# Substitutions in a nanobody against ribosomal protein S17

The target is ribosomal protein S17 from *Acrasis kona*, possibly a single domain of it.

Target sequence: MTNQRTSLIGRTLNILYKNYRGVVEKRRITIMSTFEGKTEYHPTHQQFIKAHYHERNDTRDFAVDDIIQFEFEEE

Starting nanobody, numbered sequentially: QVQLVESGGGLVQPGRSLRLSCAASGYTIEGSYVAWYRQAPGKQRELVASILLGTKIEYADSVKGRFTISRDNGKNTVYLQMNSLKPEDTAVYYCNVDRRNYWGQGTQVTVSS

All structures and binding outcomes here are computed rather than measured.

## The CDR loops

The first mutant carries L52→V in CDR2, where leucine rests against target F70. It is predicted to bind far worse than its parent, the starting design. No reliable pose emerges; valine may be too short to reach the ring.

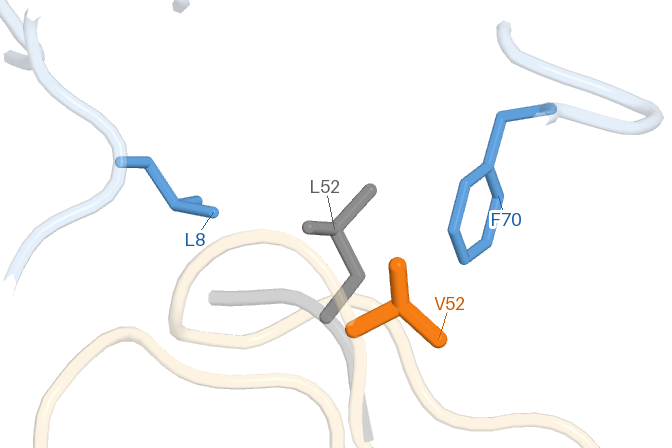
L52→V near target L8 and F70, with the old side chain gray, the new one orange and target residues blue. Throughout, dashed lines are the polar contacts of just the one model drawn; the discussion ignores those that don't recur across predictions.

G31→P/L53→Q/Y102→L alters a glycine grazing target S7 and L8, a leucine nestled among target L8, T34, Q47 and I49, and a tyrosine without steady contacts. Predicted affinity falls sharply. The pose is uncertain, but polar glutamine plausibly suits that largely hydrophobic patch poorly.

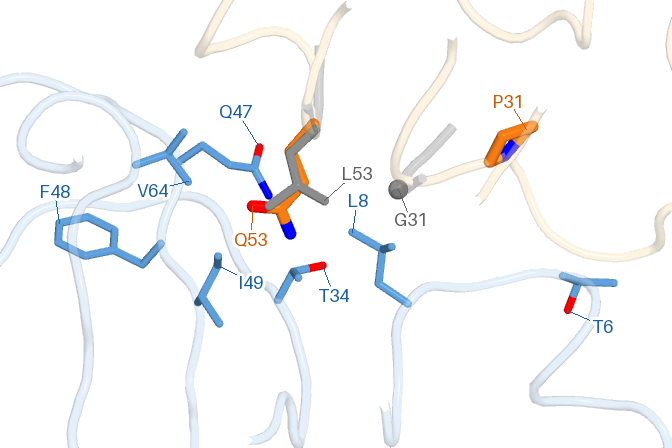
L53→Q and G31→P overlaid on the parent's pose, near target L8, T34, Q47 and I49.

T28→P/S32→W/R100→K replaces CDR1 residues brushing target T6 and L8, and a CDR3 arginine near the like-charged target R11. The expected change in binding is a decrease. Without a dependable pose, the cause remains open.

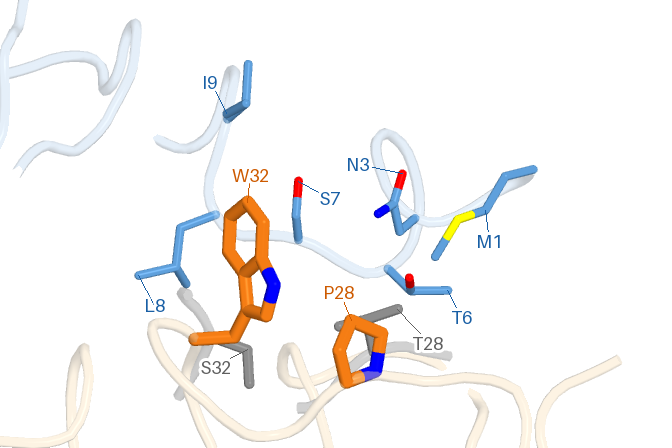
S32→W and T28→P near target T6, S7 and L8.

G31→N/D98→N/R99→D changes the CDR1 glycine, an aspartate contacting target L8 and R11, and an arginine against target F72. As a result, predicted affinity holds about level, and the parent stays. N31 hydrogen-bonds to target Q47, while N98 adds a hydrogen bond and D99 a salt bridge to target R11. Lost packing by binder K56 may offset these gains.

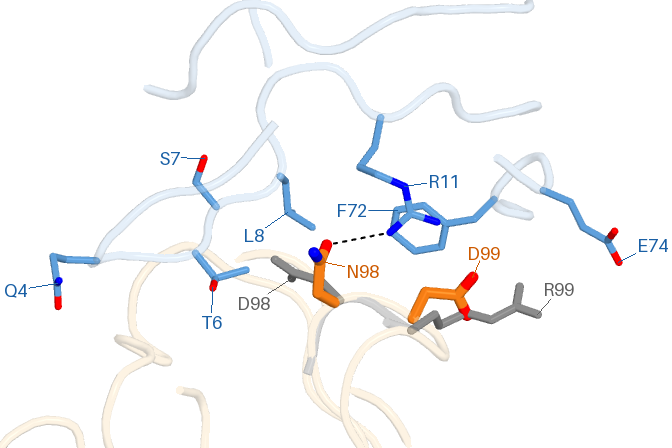
D98→N and R99→D near target L8, R11 and F72.

S32→D/V34→L/E58→D affects a serine skimming target L8, a valine without steady contacts, and a glutamate against target F70. This mutant is predicted to bind better and becomes the parent. In a shifted pose, D32 forms a salt bridge with target R5 and hydrogen-bonds to S7, while D58 largely withdraws from F70. The new polar contacts may explain the gain, although no substitution is isolated.

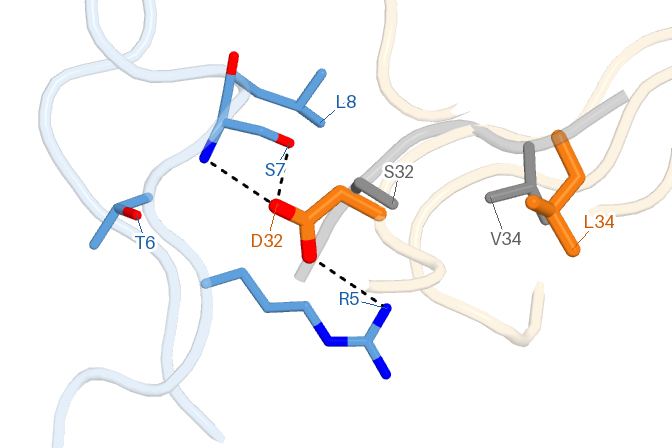
S32→D and V34→L with target R5, S7 and L8.

## CDR2 and the hydrophobic surface

L52→G/L53→I/R99→L changes both CDR2 leucines and an arginine that now contacts target L8, R11, F72 and E74. Affinity will probably drop steeply. The binder cannot be placed reliably; glycine presumably forfeits the packing against target F70.

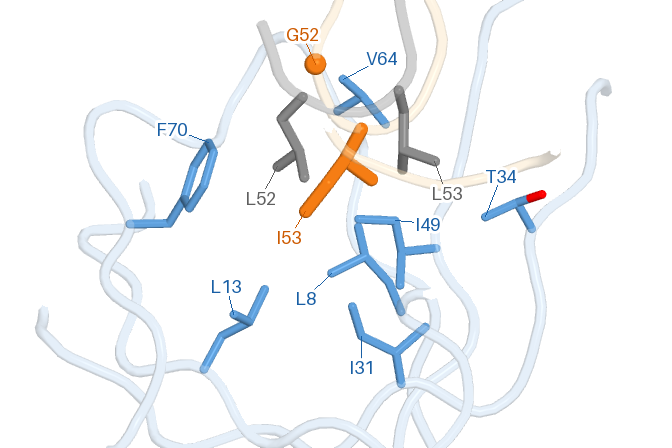
L53→I and L52→G near target L8, T34, I49 and F70.

L53→W alone enlarges the residue lying among target L8, T34, Q47 and I49. The computed effect is weaker binding. Tryptophan loses target T34 but reaches L13, I31 and V64. The broader contact does not explain the decline, though the bulky ring may fit less comfortably.

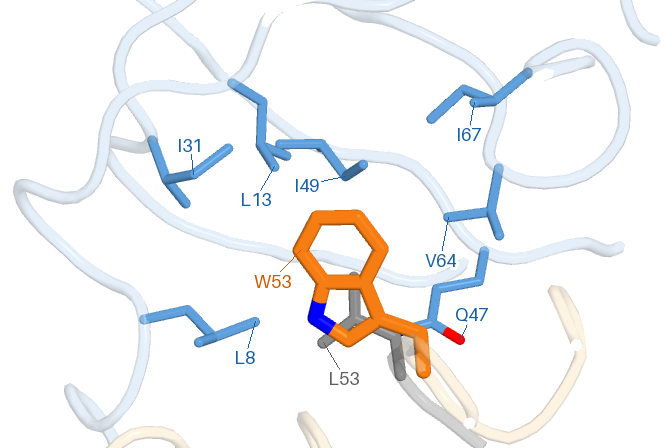
L53→W among target L8, L13, I31, I49 and V64.

L52→I/K56→Y/D98→N replaces the leucine on target F70, a lysine bonded to the backbone of target I67, and an aspartate now grazing target S7. Modelled affinity decreases greatly. No pose is convincing; altered branching at 52 or loss of the lysine's amine could be responsible.

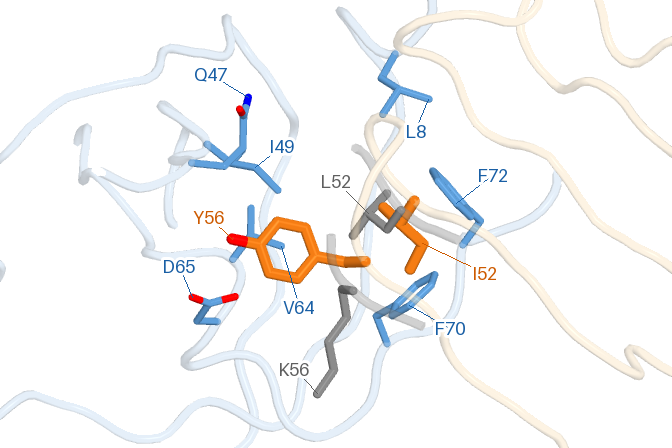
K56→Y and L52→I overlaid on the parent's pose, near target V64 and F70.

## The target's N-terminal loop and aromatic strand

D32→N/G54→P/D98→Q changes the aspartate paired with target R5 and residues lightly touching target R5 and S7. Carrying these substitutions, the binder is predicted to bind far worse. Its placement is unresolved, but asparagine cannot keep the salt bridge, and proline may strain CDR2.

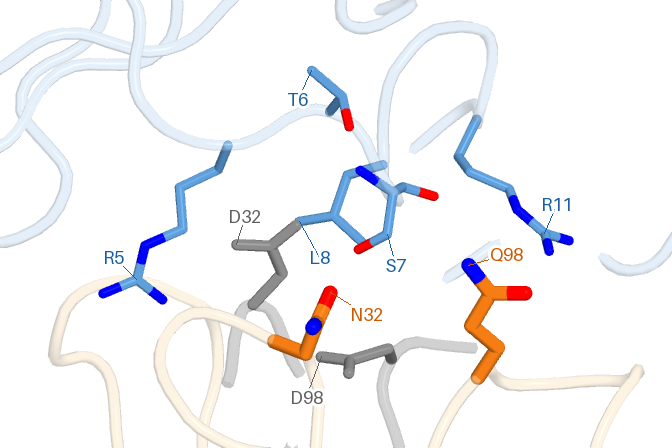
D32→N and D98→Q overlaid on the parent's pose, near target R5, S7 and R11.

L53→S/D58→Y/R99→W exchanges the leucine in the hydrophobic patch, an aspartate skimming target F70, and the arginine paired with target E74. Affinity is expected to fall substantially. No trustworthy pose results; small, polar serine may leave the patch uncovered.

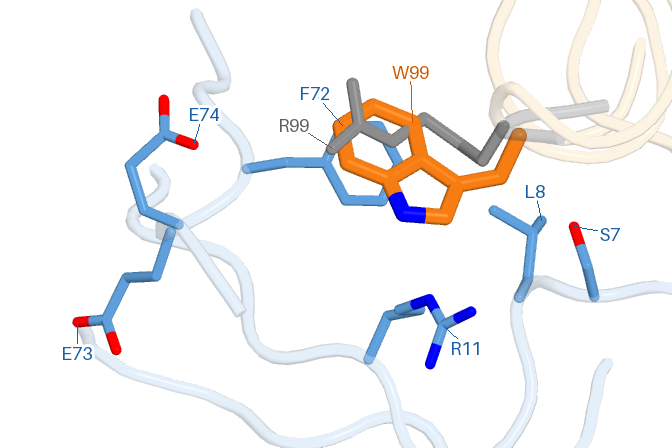
R99→W near target R11, F72 and E74.

D32→Q/Y33→S/T55→G removes the partner of target R5, a tyrosine against target F70 and F72, and a threonine brushing target Q47, V64 and D65. The predicted change is a large loss of binding. The pose is undetermined, though losing both charge pairing and aromatic packing is a plausible cause.

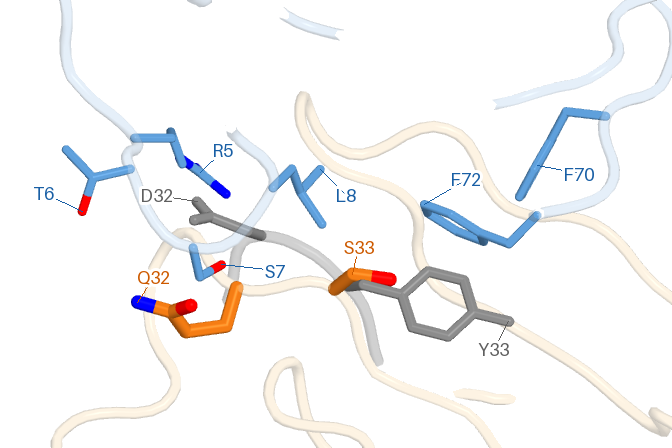
D32→Q and Y33→S overlaid on the parent's pose, near target R5, F70 and F72.

R99→G deletes a side chain that lies against target L8 and F72 and pairs with E74, but also approaches the positive R11. Predicted affinity increases, and this mutant becomes the parent. Glycine makes little contact, while binder D98 now hydrogen-bonds to target S7 and meets L8. Relief of charge repulsion, or a more flexible CDR3, may outweigh the lost contacts.

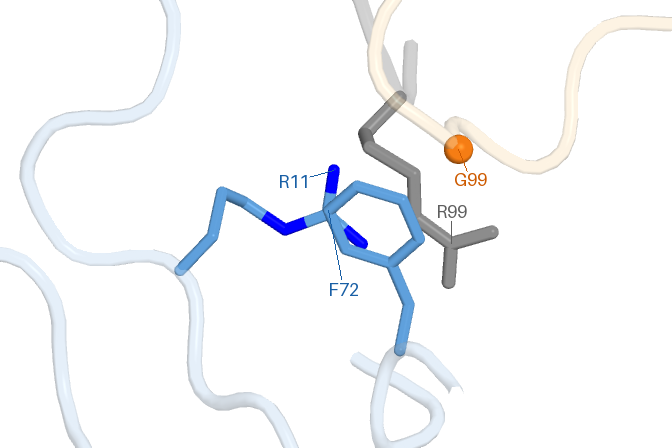
R99→G near target R11 and F72, with the old binder overlaid on the new pose.

Y33→V/L52→Y/D98→Y replaces both residues covering target F70 and the aspartate engaging target S7, L8 and R11. The mutant is modelled as binding far worse than the parent. It has no credible pose, perhaps because the changes in size spoil the fit.

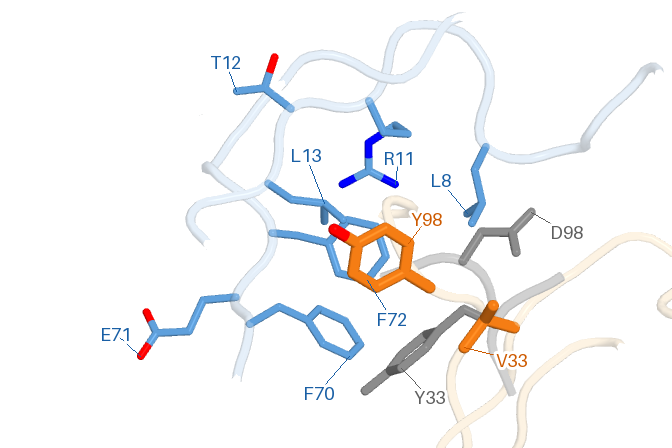
D98→Y and Y33→V overlaid on the parent's pose, near target L8, R11, F70 and F72.

## The target's backbone and the surroundings of R11

G31→N/D32→S/K56→R alters a glycine grazing target S7, an aspartate now bonded to target T6 and S7, and the lysine bonded to target I67. Affinity is expected to rise, making this the parent. S32 retains little contact, but N31 hydrogen-bonds to target R5 and T6, and R56 to the backbone of target V64, I67 and I68. Arginine's broad, donor-rich tip suits backbone carbonyls, although its contribution cannot be separated from the others.

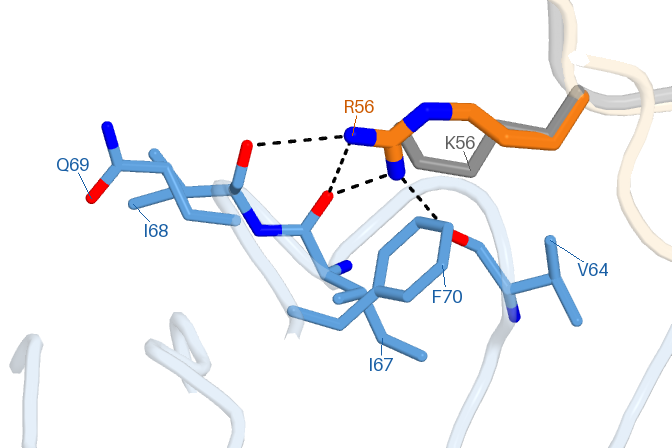
K56→R beside target V64, I67 and I68.

R100→K changes the arginine lying against target R11. The computed change in binding is a decrease. K100 forms a salt bridge with target E71, and binder D98 another with R11, yet binder N31 loses contacts with target Q4, R5 and T6. That loss may outweigh the new charge pairs.

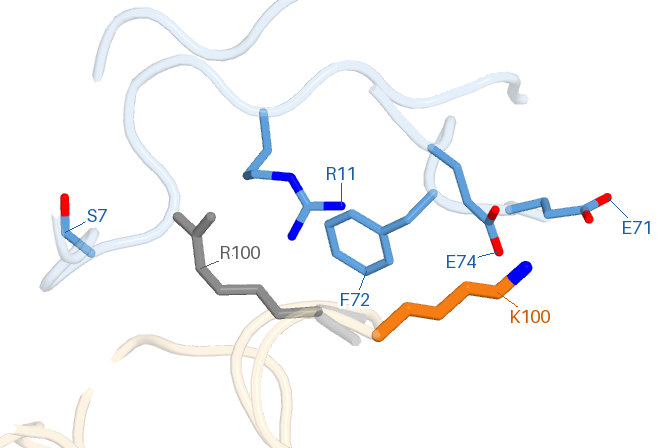
R100→K near target R11 and E71.

D58→T/D98→N/G99→N replaces an aspartate skimming target F70, the aspartate bonded to target S7, and a glycine brushing target R11 and F72. As a result, predicted affinity declines. N98 trades its S7 hydrogen bond for the target's T6 backbone, N99 engages R11 and F72, and T58 has no steady partner. Binder N31 again loses hydrogen bonding, a possible cause.

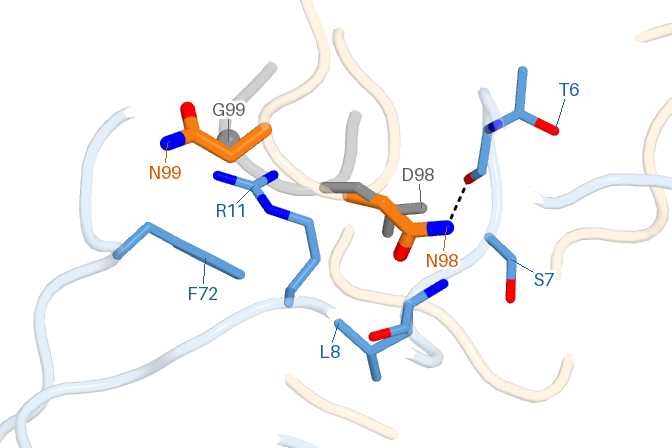
D98→N and G99→N near target T6, S7, R11 and F72.

R56→K/D58→T/D98→N changes the same aspartates and the arginine holding the target backbone. This binder is predicted to bind worse than the parent. The pose shifts, K56 keeps hydrogen bonding only to target I67, and N98 again turns to T6 as binder N31 loosens. The recurrence suggests a cost from the shared substitutions at 58 and 98.

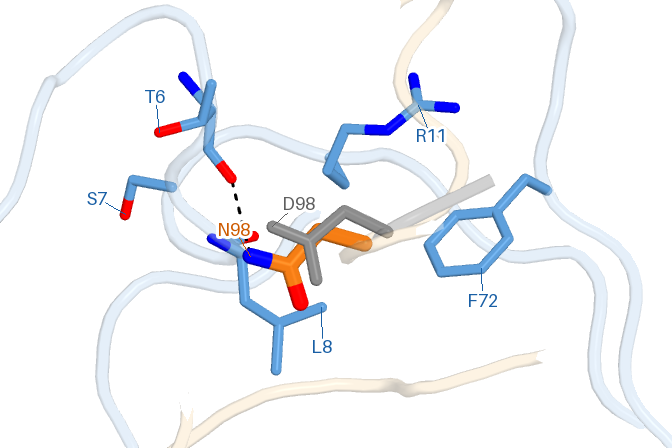
D98→N near target T6, S7, L8 and R11.

## Contacts around target L8, F70 and F72

S32→R/Y33→I/L53→I affects the serine grazing target S7 and L8, the tyrosine on F70 and F72, and the leucine in the hydrophobic patch. Affinity will probably decrease sharply. Both isoleucines keep their predecessors' partners and R32 bonds to the target's T6 backbone, but the pose shifts and binder N31 loses contacts. The β-branched side chains may fit less well.

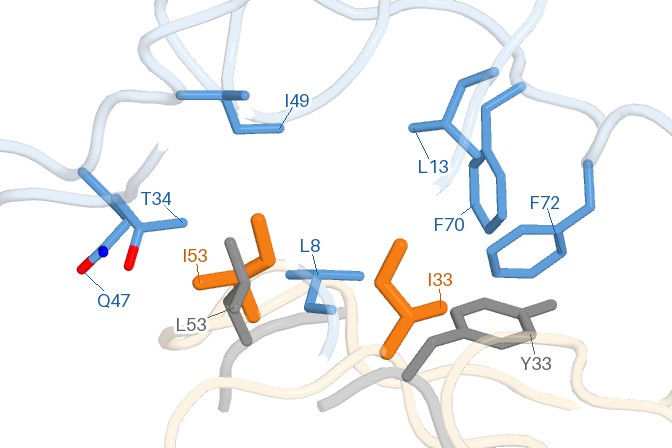
L53→I and Y33→I near target L8, I49, F70 and F72.

Y33→E/T55→S/D98→E changes that tyrosine, a threonine brushing target Q47 and V64, and the aspartate bonded to target S7. The predicted effect is much weaker binding. No reliable pose is found; a charge against the target's phenylalanines is probably unfavorable.

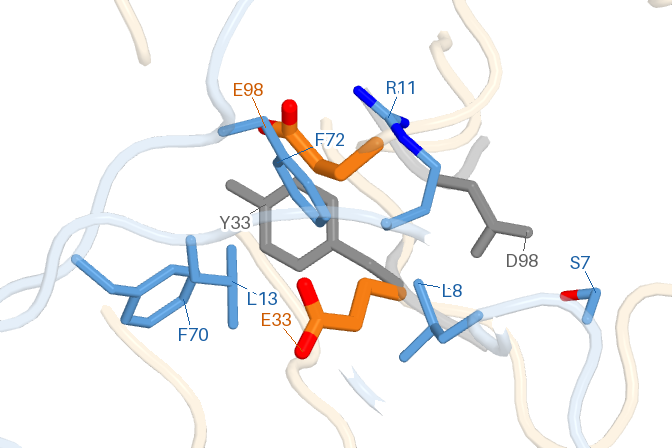
D98→E and Y33→E overlaid on the parent's pose, near target S7, R11, F70 and F72.

## The interface as a whole

The best design carries G31→N/V34→L/K56→R/E58→D/R99→G, with position 32 back at serine, and is predicted to bind far better than the starting nanobody.

Its sequence: QVQLVESGGGLVQPGRSLRLSCAASGYTIENSYLAWYRQAPGKQRELVASILLGTRIDYADSVKGRFTISRDNGKNTVYLQMNSLKPEDTAVYYCNVDGRNYWGQGTQVTVSS

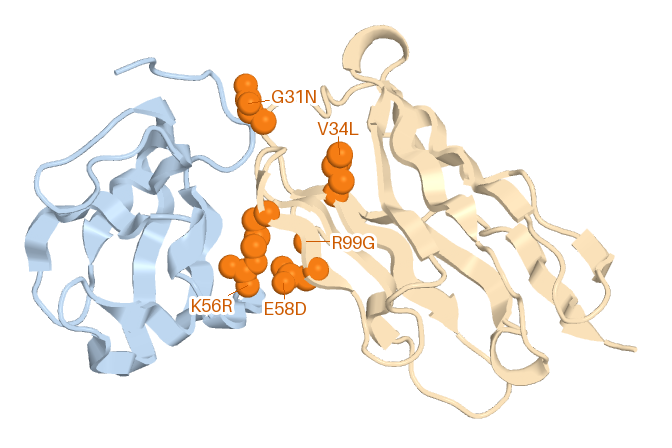
The final complex, with the target pale blue, the binder pale orange and side chains differing from the start as orange spheres.

The predictions favor a hydrophobic center, with binder Y33 against target F70 and F72, L52 against F70, and L53 among L8, T34, Q47 and I49. Around it they favor hydrogen-bonding side chains: binder N31 and D98 along the target's N-terminal loop, and R56 at the backbone of V64, I67 and I68. In CDR3, glycine is preferred to arginine at 99, and arginine to lysine at 100.

Single substitutions also argue against valine at binder position 52 and tryptophan at 53. Replacing Y33 or D98 and making position 53 polar look unfavorable too, although that evidence comes only from combined substitutions. Extra salt bridges or broader contacts appear to offer little when they disturb the existing fit.